Tubulin-specific chaperone A is a small helical protein that helps β-tubulin fold. The version used here comes from the CS clade, and the binder is a 118-residue nanobody.

Target sequence: MSSTAELIKQCKVKTASVKRLHKEFLYYEKERDREQARVDKMKADNADASDLKQAENVLQESAMMIPQTRQRLEAAVAELQSFVSENEEDVKDTEELTAAKEMLAEIEKLFK

Starting nanobody: QVKLEESGGGLVQAGGSLRLSCAASGSVSRINYMGWFRQAPGKEREFVADIFLKLDDPYYADSVKGRFTIYRDNYKNTVYLQMNSLKPEDTAVYYCNAFVALTSRNYWGQGTQVTVSS

Modelled complex:
């Protein structure tokens, strides 16, 4: 059986993992949008074919990161949800539990 | 195809400071995170700090937060760990780590010993 202090630490770590992956996911979405706009402008400007191909490769790499990062985020969310379900009573009335629940609520709105 | 070279370990008195360096070479453009883990004798390797390179977004283990600072050289593929207010419990082998998310691969340095005496 883990101590209350250990459970509070785990709650904080799992919440931080969700926060970081959420930032990564948003970063890659914004990067994909920026690279798409760059490719669109290069096409409109009749940019050199070699330069356009390089830009398209960068766009493709950014786009590939989105489903990969989503999968990592979903796994971290599931782990935090399971932790809260199993341990809520043992860590009730803590800032760490409140933050975990707020993070889970924020992510749920994002995916719905 | 990522190689990591650590430096900066050594022996210091409690309350002292050290700076670790980790230089990455090879396929460095694909690295998402760089950071450090540490392992004391008889203990499991534990996370210390890392940085998401795309956003310069650092994260620290609670045990080192406020005492350690991770940062990168803007021009080089080098990450630093500034360790201040060192305690005997910080004694460990410190390993540089790089993570490439596209391939889900972790790369590790050979480790550098940090010893903090009373």
């Amino acid at each position: 059986m883990s101590s209350t202090a250990e459970l509070i630490k785990q709650c904080k770590v799992k919440t931080a993992s969700v926060k970081r992956l959420h930032k990564e996911f948003l970063y890659y979405e914004k990067e994909r949008d920026r690279e798409q706009a760059r490719v669109d402008k290069m096409k409109a400007d009749n940019a050199d074919a070699s330069d356009l191909k390089q830009a398209e490769n960068v766009l493709q790499e950014s786009a590939m990161m989105i489903p990969q990062t989503r999968q990592r985020l979903e796994a971290a969310v599931a782990e935090l949800q399971s932790f809260v379900s199993e341990n809520e009573e043992d860590v009730k009335d803590t800032e760490e539990l409140t933050a975990a629940k707020e993070m889970l609520a924020e992510i749920e709105k994002l995916f719905k | 195809q990522v190689k990591l070279e650590e430096s900066g370990g050594g022996l210091v008195q409690a309350g002292g400071s050290l700076r670790l360096s980790c230089a990455a070479s090879g396929s460095v453009s694909r690295i998402n995170y760089m950071g450090w883990f540490r392992q004391a004798p008889g203990k499991e390797r534990e996370f210390v700090a890392d940085i998401f390179l795309k956003l310069d977004d650092p994260y620290y283990a609670d045990s080192v937060k406020g005492r350690f600072t991770i940062y990168r050289d803007n021009y080089k593929n080098t990450v630093y760990l500034q360790m201040n207010s060192l305690k005997p419990e910080d004694t460990a082998v410190y390993y540089c780590n790089a993570f490439v998310a596209l391939t889900s691969r972790n790369y590790w340095g050979q480790g550098t010993q940090v010893t903090v005496s009373s």

The site is a helical surface that mixes charged residues (K12, R20, K23, E24, E61) with tyrosines and methionines (Y27, Y28, M64, M65). Residues are numbered sequentially along each chain, without an antibody numbering scheme. All structures and binding effects described here are computed rather than measured.

Each step makes substitutions in the nanobody and is compared with the parent sequence, the best design up to that point. The parent changes only where stated.

Step 1. What does N32L/Y33D do in CDR1? N32 hydrogen-bonds to the target's Y28, while Y33 lies against R20 and E24 and hydrogen-bonds to the latter.

Prediction: The pair is expected to reduce affinity sharply, and no reliable binding pose emerges. Leucine cannot make the side-chain hydrogen bond and aspartate may repel E24, though their effects cannot be separated.

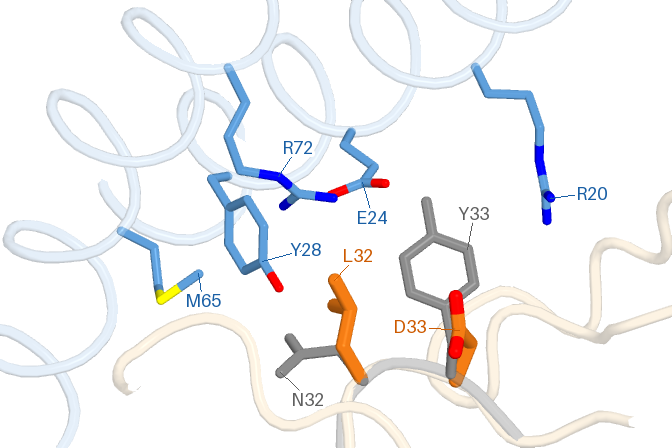
N32L/Y33D laid onto the parent's pose near target R20, E24 and Y28, with old side chains gray, new ones orange and target residues blue. Dashes in these pictures mark polar contacts in a single prediction; only those that persist from model to model count as bonds in the text.

Step 2. How does P58E/Y59V/L102F fare? In CDR2, P58 has no steady contact and Y59 rests on the target's A16 and R20. In CDR3, L102 sits against target M64 and M65.

Prediction: The modelled interaction gets weaker. E58 only grazes R20, and V59 keeps R20 but loses A16. F102 retains both methionines and adds a backbone hydrogen bond to Q68. The shorter valine may account for part of the loss.

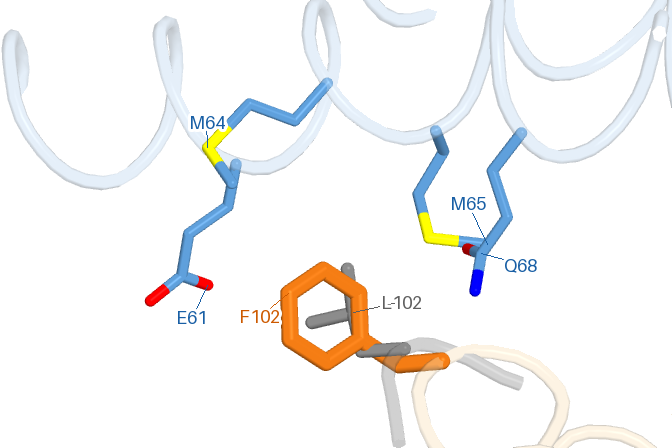
L102F beside target M64, M65 and Q68.

Step 3. What about Y33I alone, replacing the tyrosine that touches the target's R20 and E24?

Prediction: This is predicted to weaken binding greatly. The nanobody adopts a different pose, with I33 against target M65 and Q68. Isoleucine offers E24 no polar partner, which the original pose probably depends on.

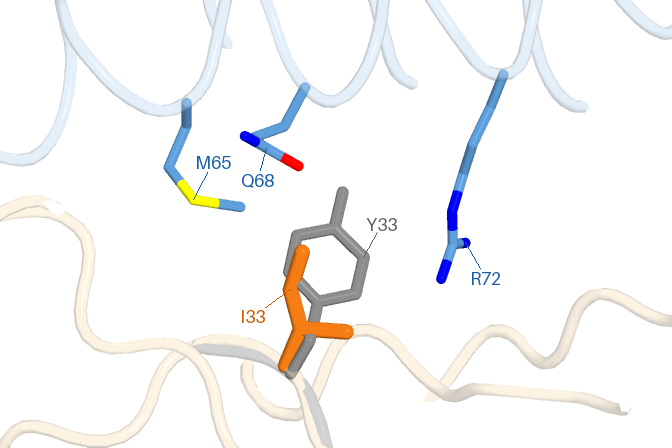
Y33I near target M65, Q68 and R72, with the old binder laid onto the new pose.

Step 4. What follows from F52Y? This CDR2 phenylalanine nestles against the target's E24, Y27 and Y28.

Prediction: The variant is predicted to bind much more weakly. Y52 keeps only E24, and the nanobody's Y59 loses its contact with R20. The spot seems to accommodate a plain aromatic ring but not an added hydroxyl.

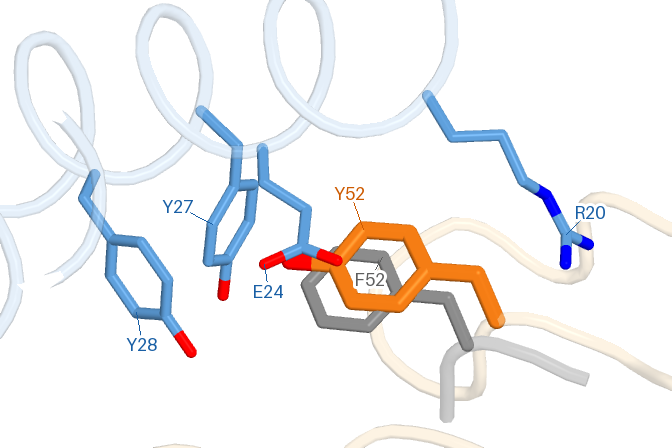
F52Y among target R20, E24, Y27 and Y28.

Step 5. How does N32D/D50S/L102P compare? N32 bonds to the target's Y28, D50 in CDR2 forms a salt bridge with R20, and L102 covers M64 and M65.

Prediction: The set is predicted to destabilize the complex severely, leaving no dependable pose. Serine cannot form the salt bridge and proline constrains CDR3, but no single substitution can be blamed.

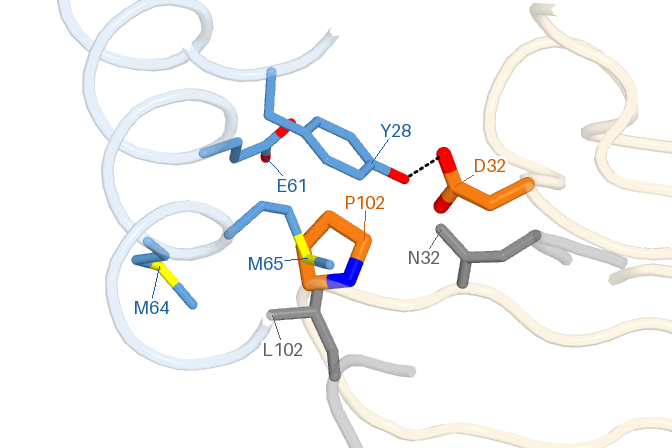
L102P and N32D near target Y28, M64 and M65.

Step 6. What happens with F52R/L102I? F52 touches the target's E24, Y27 and Y28, and L102 touches M64 and M65.

Prediction: Modelled binding is far weaker, and the nanobody cannot be placed with confidence. Losing the ring at 52 is a plausible cause, although isoleucine's different branching could also contribute.

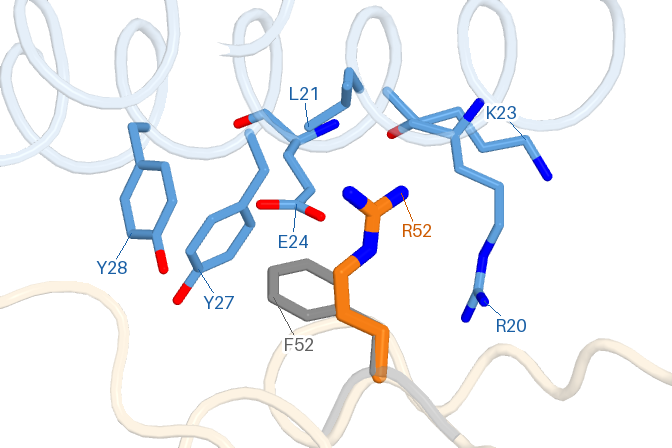
F52R laid onto the parent's pose near target E24, Y27 and Y28.

Step 7. What does L102Y do on its own, where leucine meets the target's M64 and M65?

Prediction: It is expected to reduce affinity. Like F102, Y102 keeps both methionines and adds a backbone hydrogen bond to Q68. The contacts do not explain the loss, though both results suggest that leucine fits better than a ring.

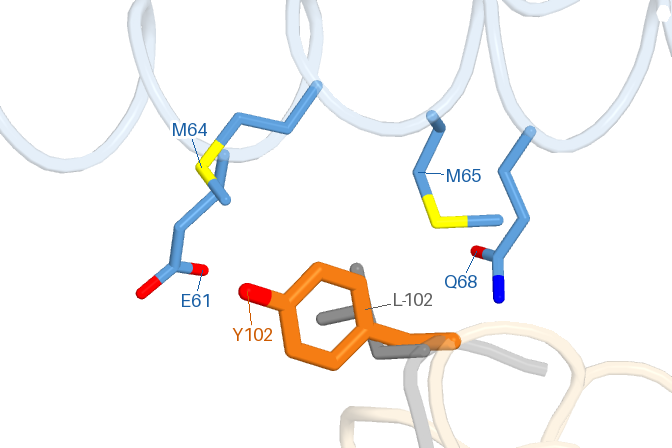
L102Y beside target M64, M65 and Q68.

Step 8. Where does I51V/K54R/F99L lead? In CDR2, I51 brushes the target's R20 and K54 lies on Y27. In CDR3, F99 just reaches R72.

Prediction: This variant is predicted to bind more weakly. V51 and R54 keep the old contacts, while L99 has no steady partner. Losing the ring near R72 may matter, but that contact was faint to begin with.

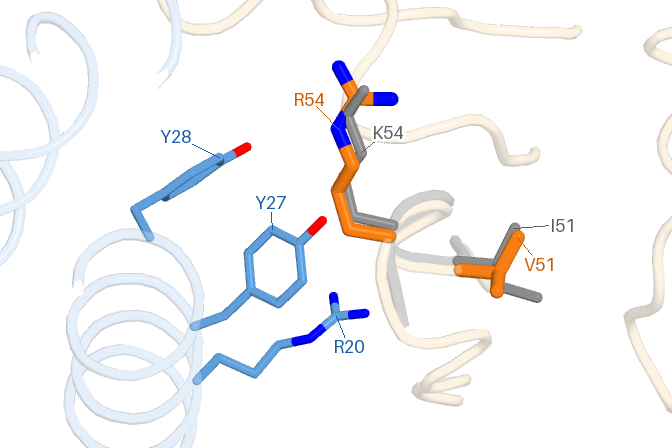
K54R and I51V near target R20, Y27 and Y28.

Step 9. What is the effect of S104N, at a CDR3 serine that grazes the target's Q68?

Prediction: Expected affinity is essentially unchanged, and the parent stays. N104 makes no steady contact, consistent with a position at the edge of the interface.

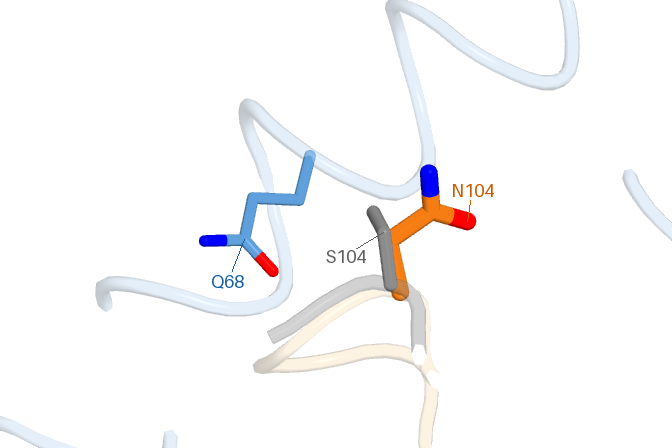
S104N near target Q68.

Step 10. What does K54P/A101L/S104N bring? K54 lies on the target's Y27, the backbone of A101 in CDR3 hydrogen-bonds to Q68, and S104 grazes Q68.

Prediction: The combination is predicted to strengthen binding and becomes the parent sequence. P54 stays on Y27, L101 reaches Y28, M65 and Q68, and N104 brushes R72. Elsewhere in the nanobody, R30 switches its salt bridge from target E61 to E31, L55 gains K23, and F99 settles onto R72. S104N was neutral alone, so the gain may come from proline stiffening CDR2, better filling at 101, or both.

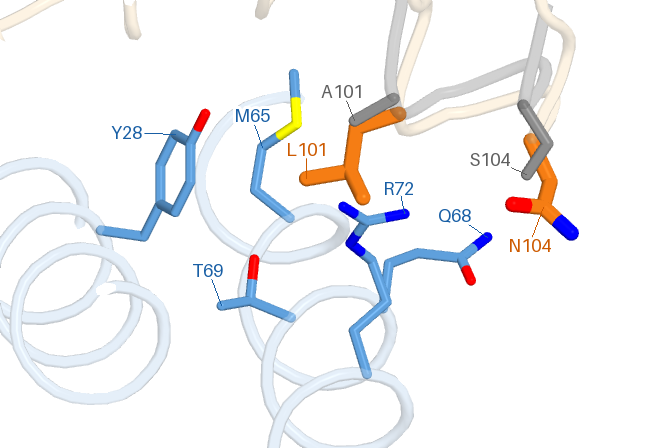
A101L and S104N near target Y28, M65, Q68 and R72.

Step 11. What about L101P, replacing the leucine that touches the target's Y28, M65 and Q68?

Prediction: The modelled interaction stays about the same, and leucine is kept. P101 touches only M65, which the nanobody's R30 now contacts too. Leucine's wider reach therefore seems dispensable.

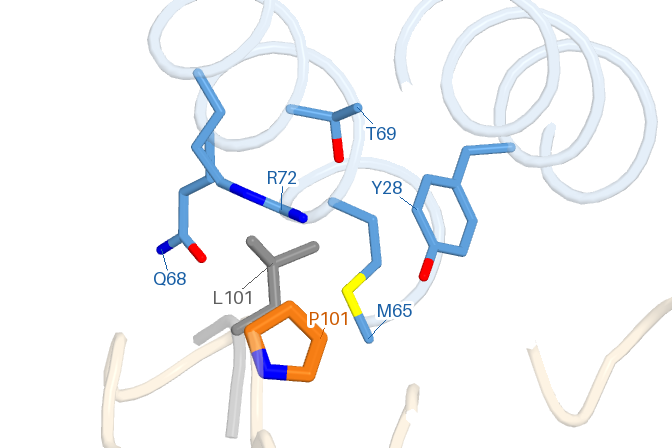
L101P near target Y28, M65 and Q68.

Step 12. How does P54V fare, where proline rests on the target's Y27?

Prediction: It is predicted to destabilize the complex strongly. V54 still touches Y27 and the nanobody's R30 gains M65, but F52 loses Y27. Proline may shape the loop so that F52 sits well, in a way valine does not.

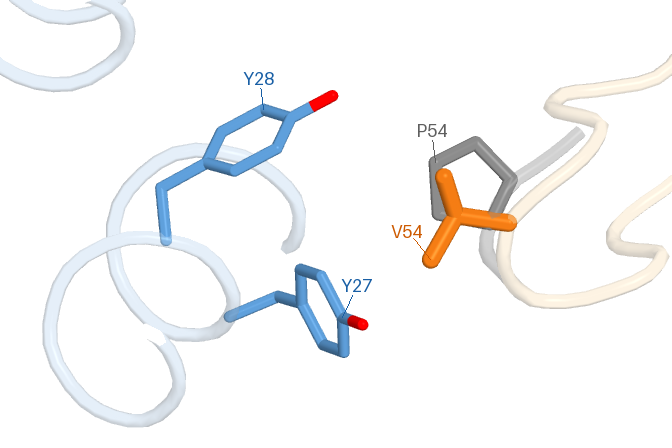
P54V beside target Y27 and Y28.

Step 13. What does Y33V/F52R do? Y33 touches and hydrogen-bonds to the target's E24, and F52 contacts E24, Y27 and Y28.

Prediction: Affinity is expected to fall steeply, and no credible pose is found. The variant removes both a polar partner for E24 and the ring against the tyrosines, echoing steps 3 and 4.

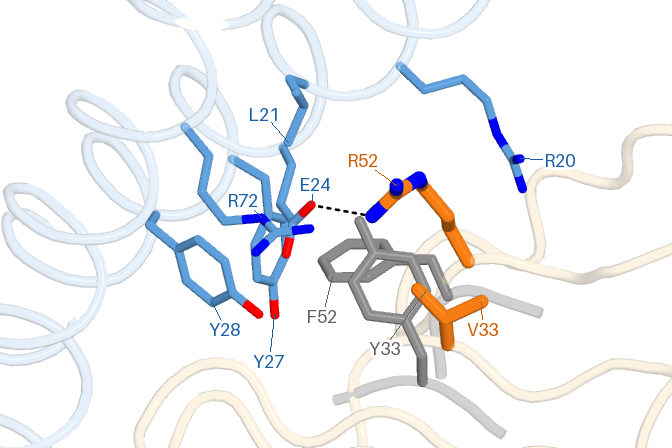
F52R and Y33V near target E24, Y27 and Y28.

Step 14. What comes of N32T/L55F? N32 hydrogen-bonds to the target's Y28, and L55 in CDR2 lies across K23 and Y27.

Prediction: The modelled interaction gets much weaker, and the pose shifts. T32 loses the hydrogen bond and only skims Y27, while F55 keeps both partners. The nanobody's F52 trades Y28 for K23, R30 returns to E61, and D57 loses its backbone bond to R20. Either the lost bond at 32 or the bulkier ring at 55 could drive the shift.

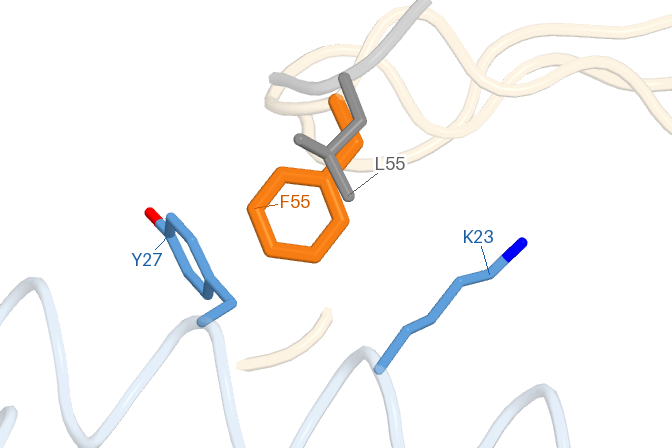
L55F beside target K23 and Y27, with the old binder laid onto the new pose.

Step 15. What happens with R30V, where the CDR1 arginine forms a salt bridge with the target's E31?

Prediction: The substitution is predicted to weaken binding. V30 has no steady contact. In CDR3, L101 trades Y28 and Q68 for R72, and L102 loses a contact with E61. The salt bridge probably helps position the neighboring loops.

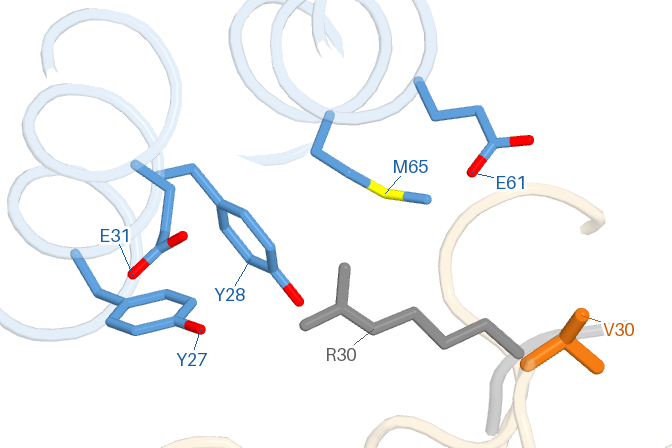
R30V near target Y28, E31 and E61.

Step 16. How does F99W/L101Q compare? F99 rests on the target's R72, and L101 on Y28, M65 and Q68.

Prediction: The pair is expected to enhance affinity and is carried forward as the parent. W99 stays on R72, while Q101 keeps M65 and hydrogen-bonds to Y28, Q68 and T69. The nanobody's D57 gains a salt bridge with R20, though L102 loses a backbone bond to Q68. Glutamine appears to suit these polar neighbors, and tryptophan offers arginine a broader face, but neither is tested alone.

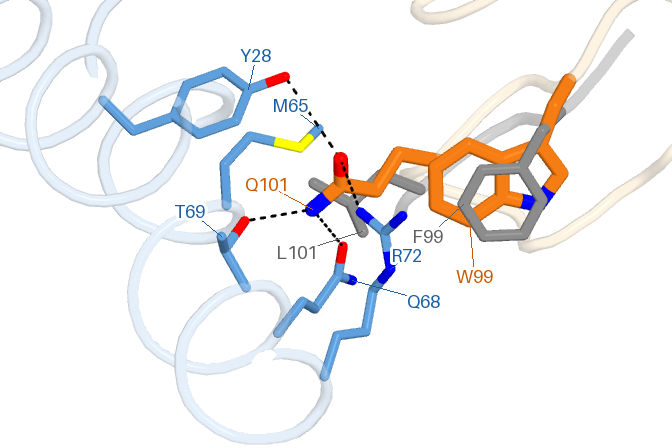
L101Q and F99W near target Y28, M65, Q68, T69 and R72.

Step 17. What does R30Y/D50E do? R30 forms a salt bridge with the target's E31, and D50 forms one with R20.

Prediction: Computed binding gets weaker. Y30 gives up E31 and merely grazes E61. E50 keeps its salt bridge, but the nanobody's Y33 and D57 lose contacts with R20. The missing charge at 30 fits step 15, and the longer glutamate may also disturb the group around R20.

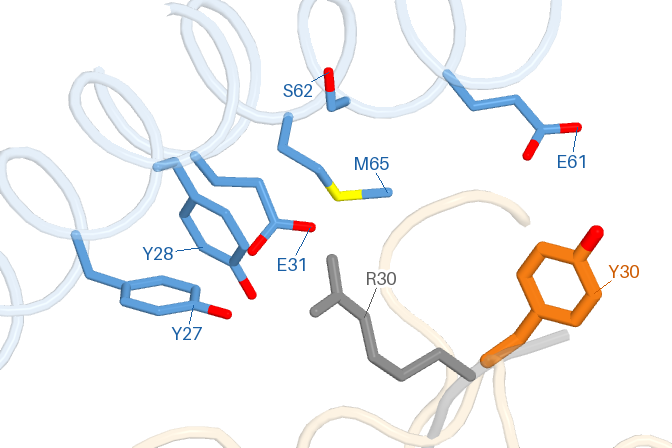
R30Y near target Y28, E31 and E61.

Step 18. What about Y33K, replacing the tyrosine that lies against the target's R20 and E24 and hydrogen-bonds to E24?

Prediction: This variant is predicted to bind more tightly and becomes the parent. K33 forms a salt bridge with E24, apparently outweighing the like charge of nearby R20. The nanobody's N104 now hydrogen-bonds to R72 and Q101 packs against Y28, while D57 loses its R20 salt bridge and L102 its E61 contact. Tyrosine and lysine can both donate a hydrogen bond to E24, which may set them apart from aspartate, isoleucine and valine.

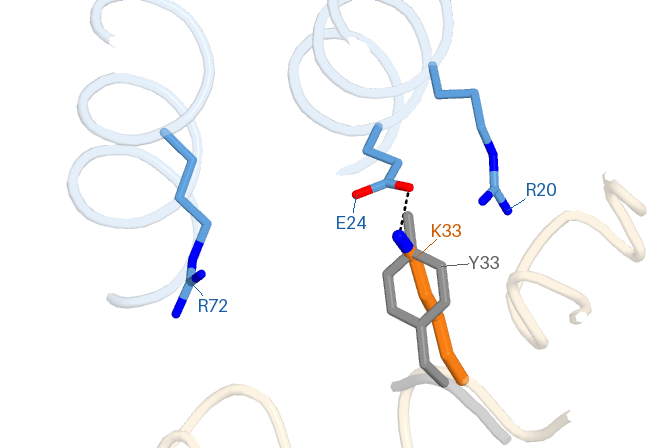
Y33K near target R20, E24 and R72.

Step 19. How does L55W/N104K fare? L55 lies across the target's K23 and Y27, and N104 hydrogen-bonds to R72.

Prediction: The pair is predicted to weaken binding drastically, with no trustworthy pose. Tryptophan may be too bulky at 55 and lysine may repel R72, but their shares are unknown.

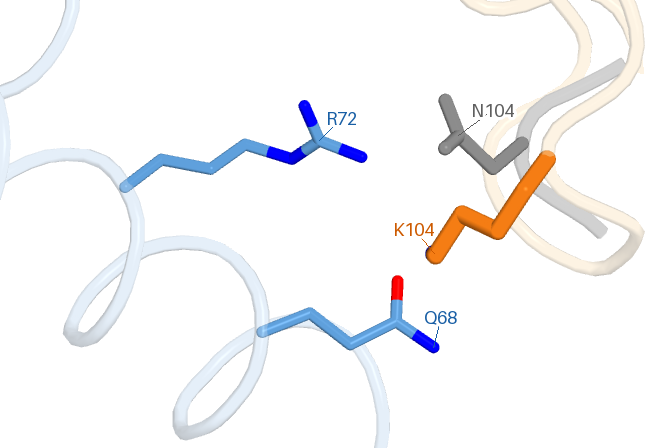
N104K laid onto the parent's pose near target Q68 and R72.

The best design overall comes from step 18 and carries Y33K/K54P/F99W/A101Q/S104N relative to the start. It is predicted to bind much more tightly than the starting nanobody, and its interface is modelled with confidence.

Final nanobody: QVKLEESGGGLVQAGGSLRLSCAASGSVSRINKMGWFRQAPGKEREFVADIFLPLDDPYYADSVKGRFTIYRDNYKNTVYLQMNSLKPEDTAVYYCNAWVQLTNRNYWGQGTQVTVSS

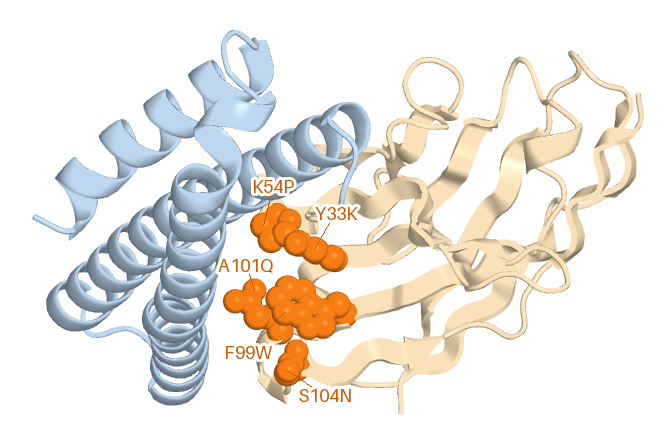
The final complex, with the target pale blue, the binder pale orange and side chains that differ from the start as orange spheres.

The predictions favor a binder that complements this target's charges: lysine at 33 for E24, arginine at 30 for E31, and aspartates at 50, 57 and 62 for R20, K23 and K12. For the target's tyrosines, they favor phenylalanine at 52, proline at 54 and leucine at 55, with asparagine at 32 bonding to Y28. Tyrosine at 59 covers A16 and R20. In CDR3, they favor leucine at 102 on the methionines, glutamine at 101 bonding to Y28 and T69, and tryptophan at 99 with asparagine at 104 beside R72. Support for 32, 50, 55, 59, 99 and glutamine at 101 comes from combined substitutions, and 57 and 62 were never varied.

The clearest things to avoid, according to the predictions, are isoleucine at 33, a hydroxyl on the ring at 52, valine at 30 or 54, and tyrosine at 102. Larger rings at 55 and a positive charge at 104 are also suspect, though neither was tried alone.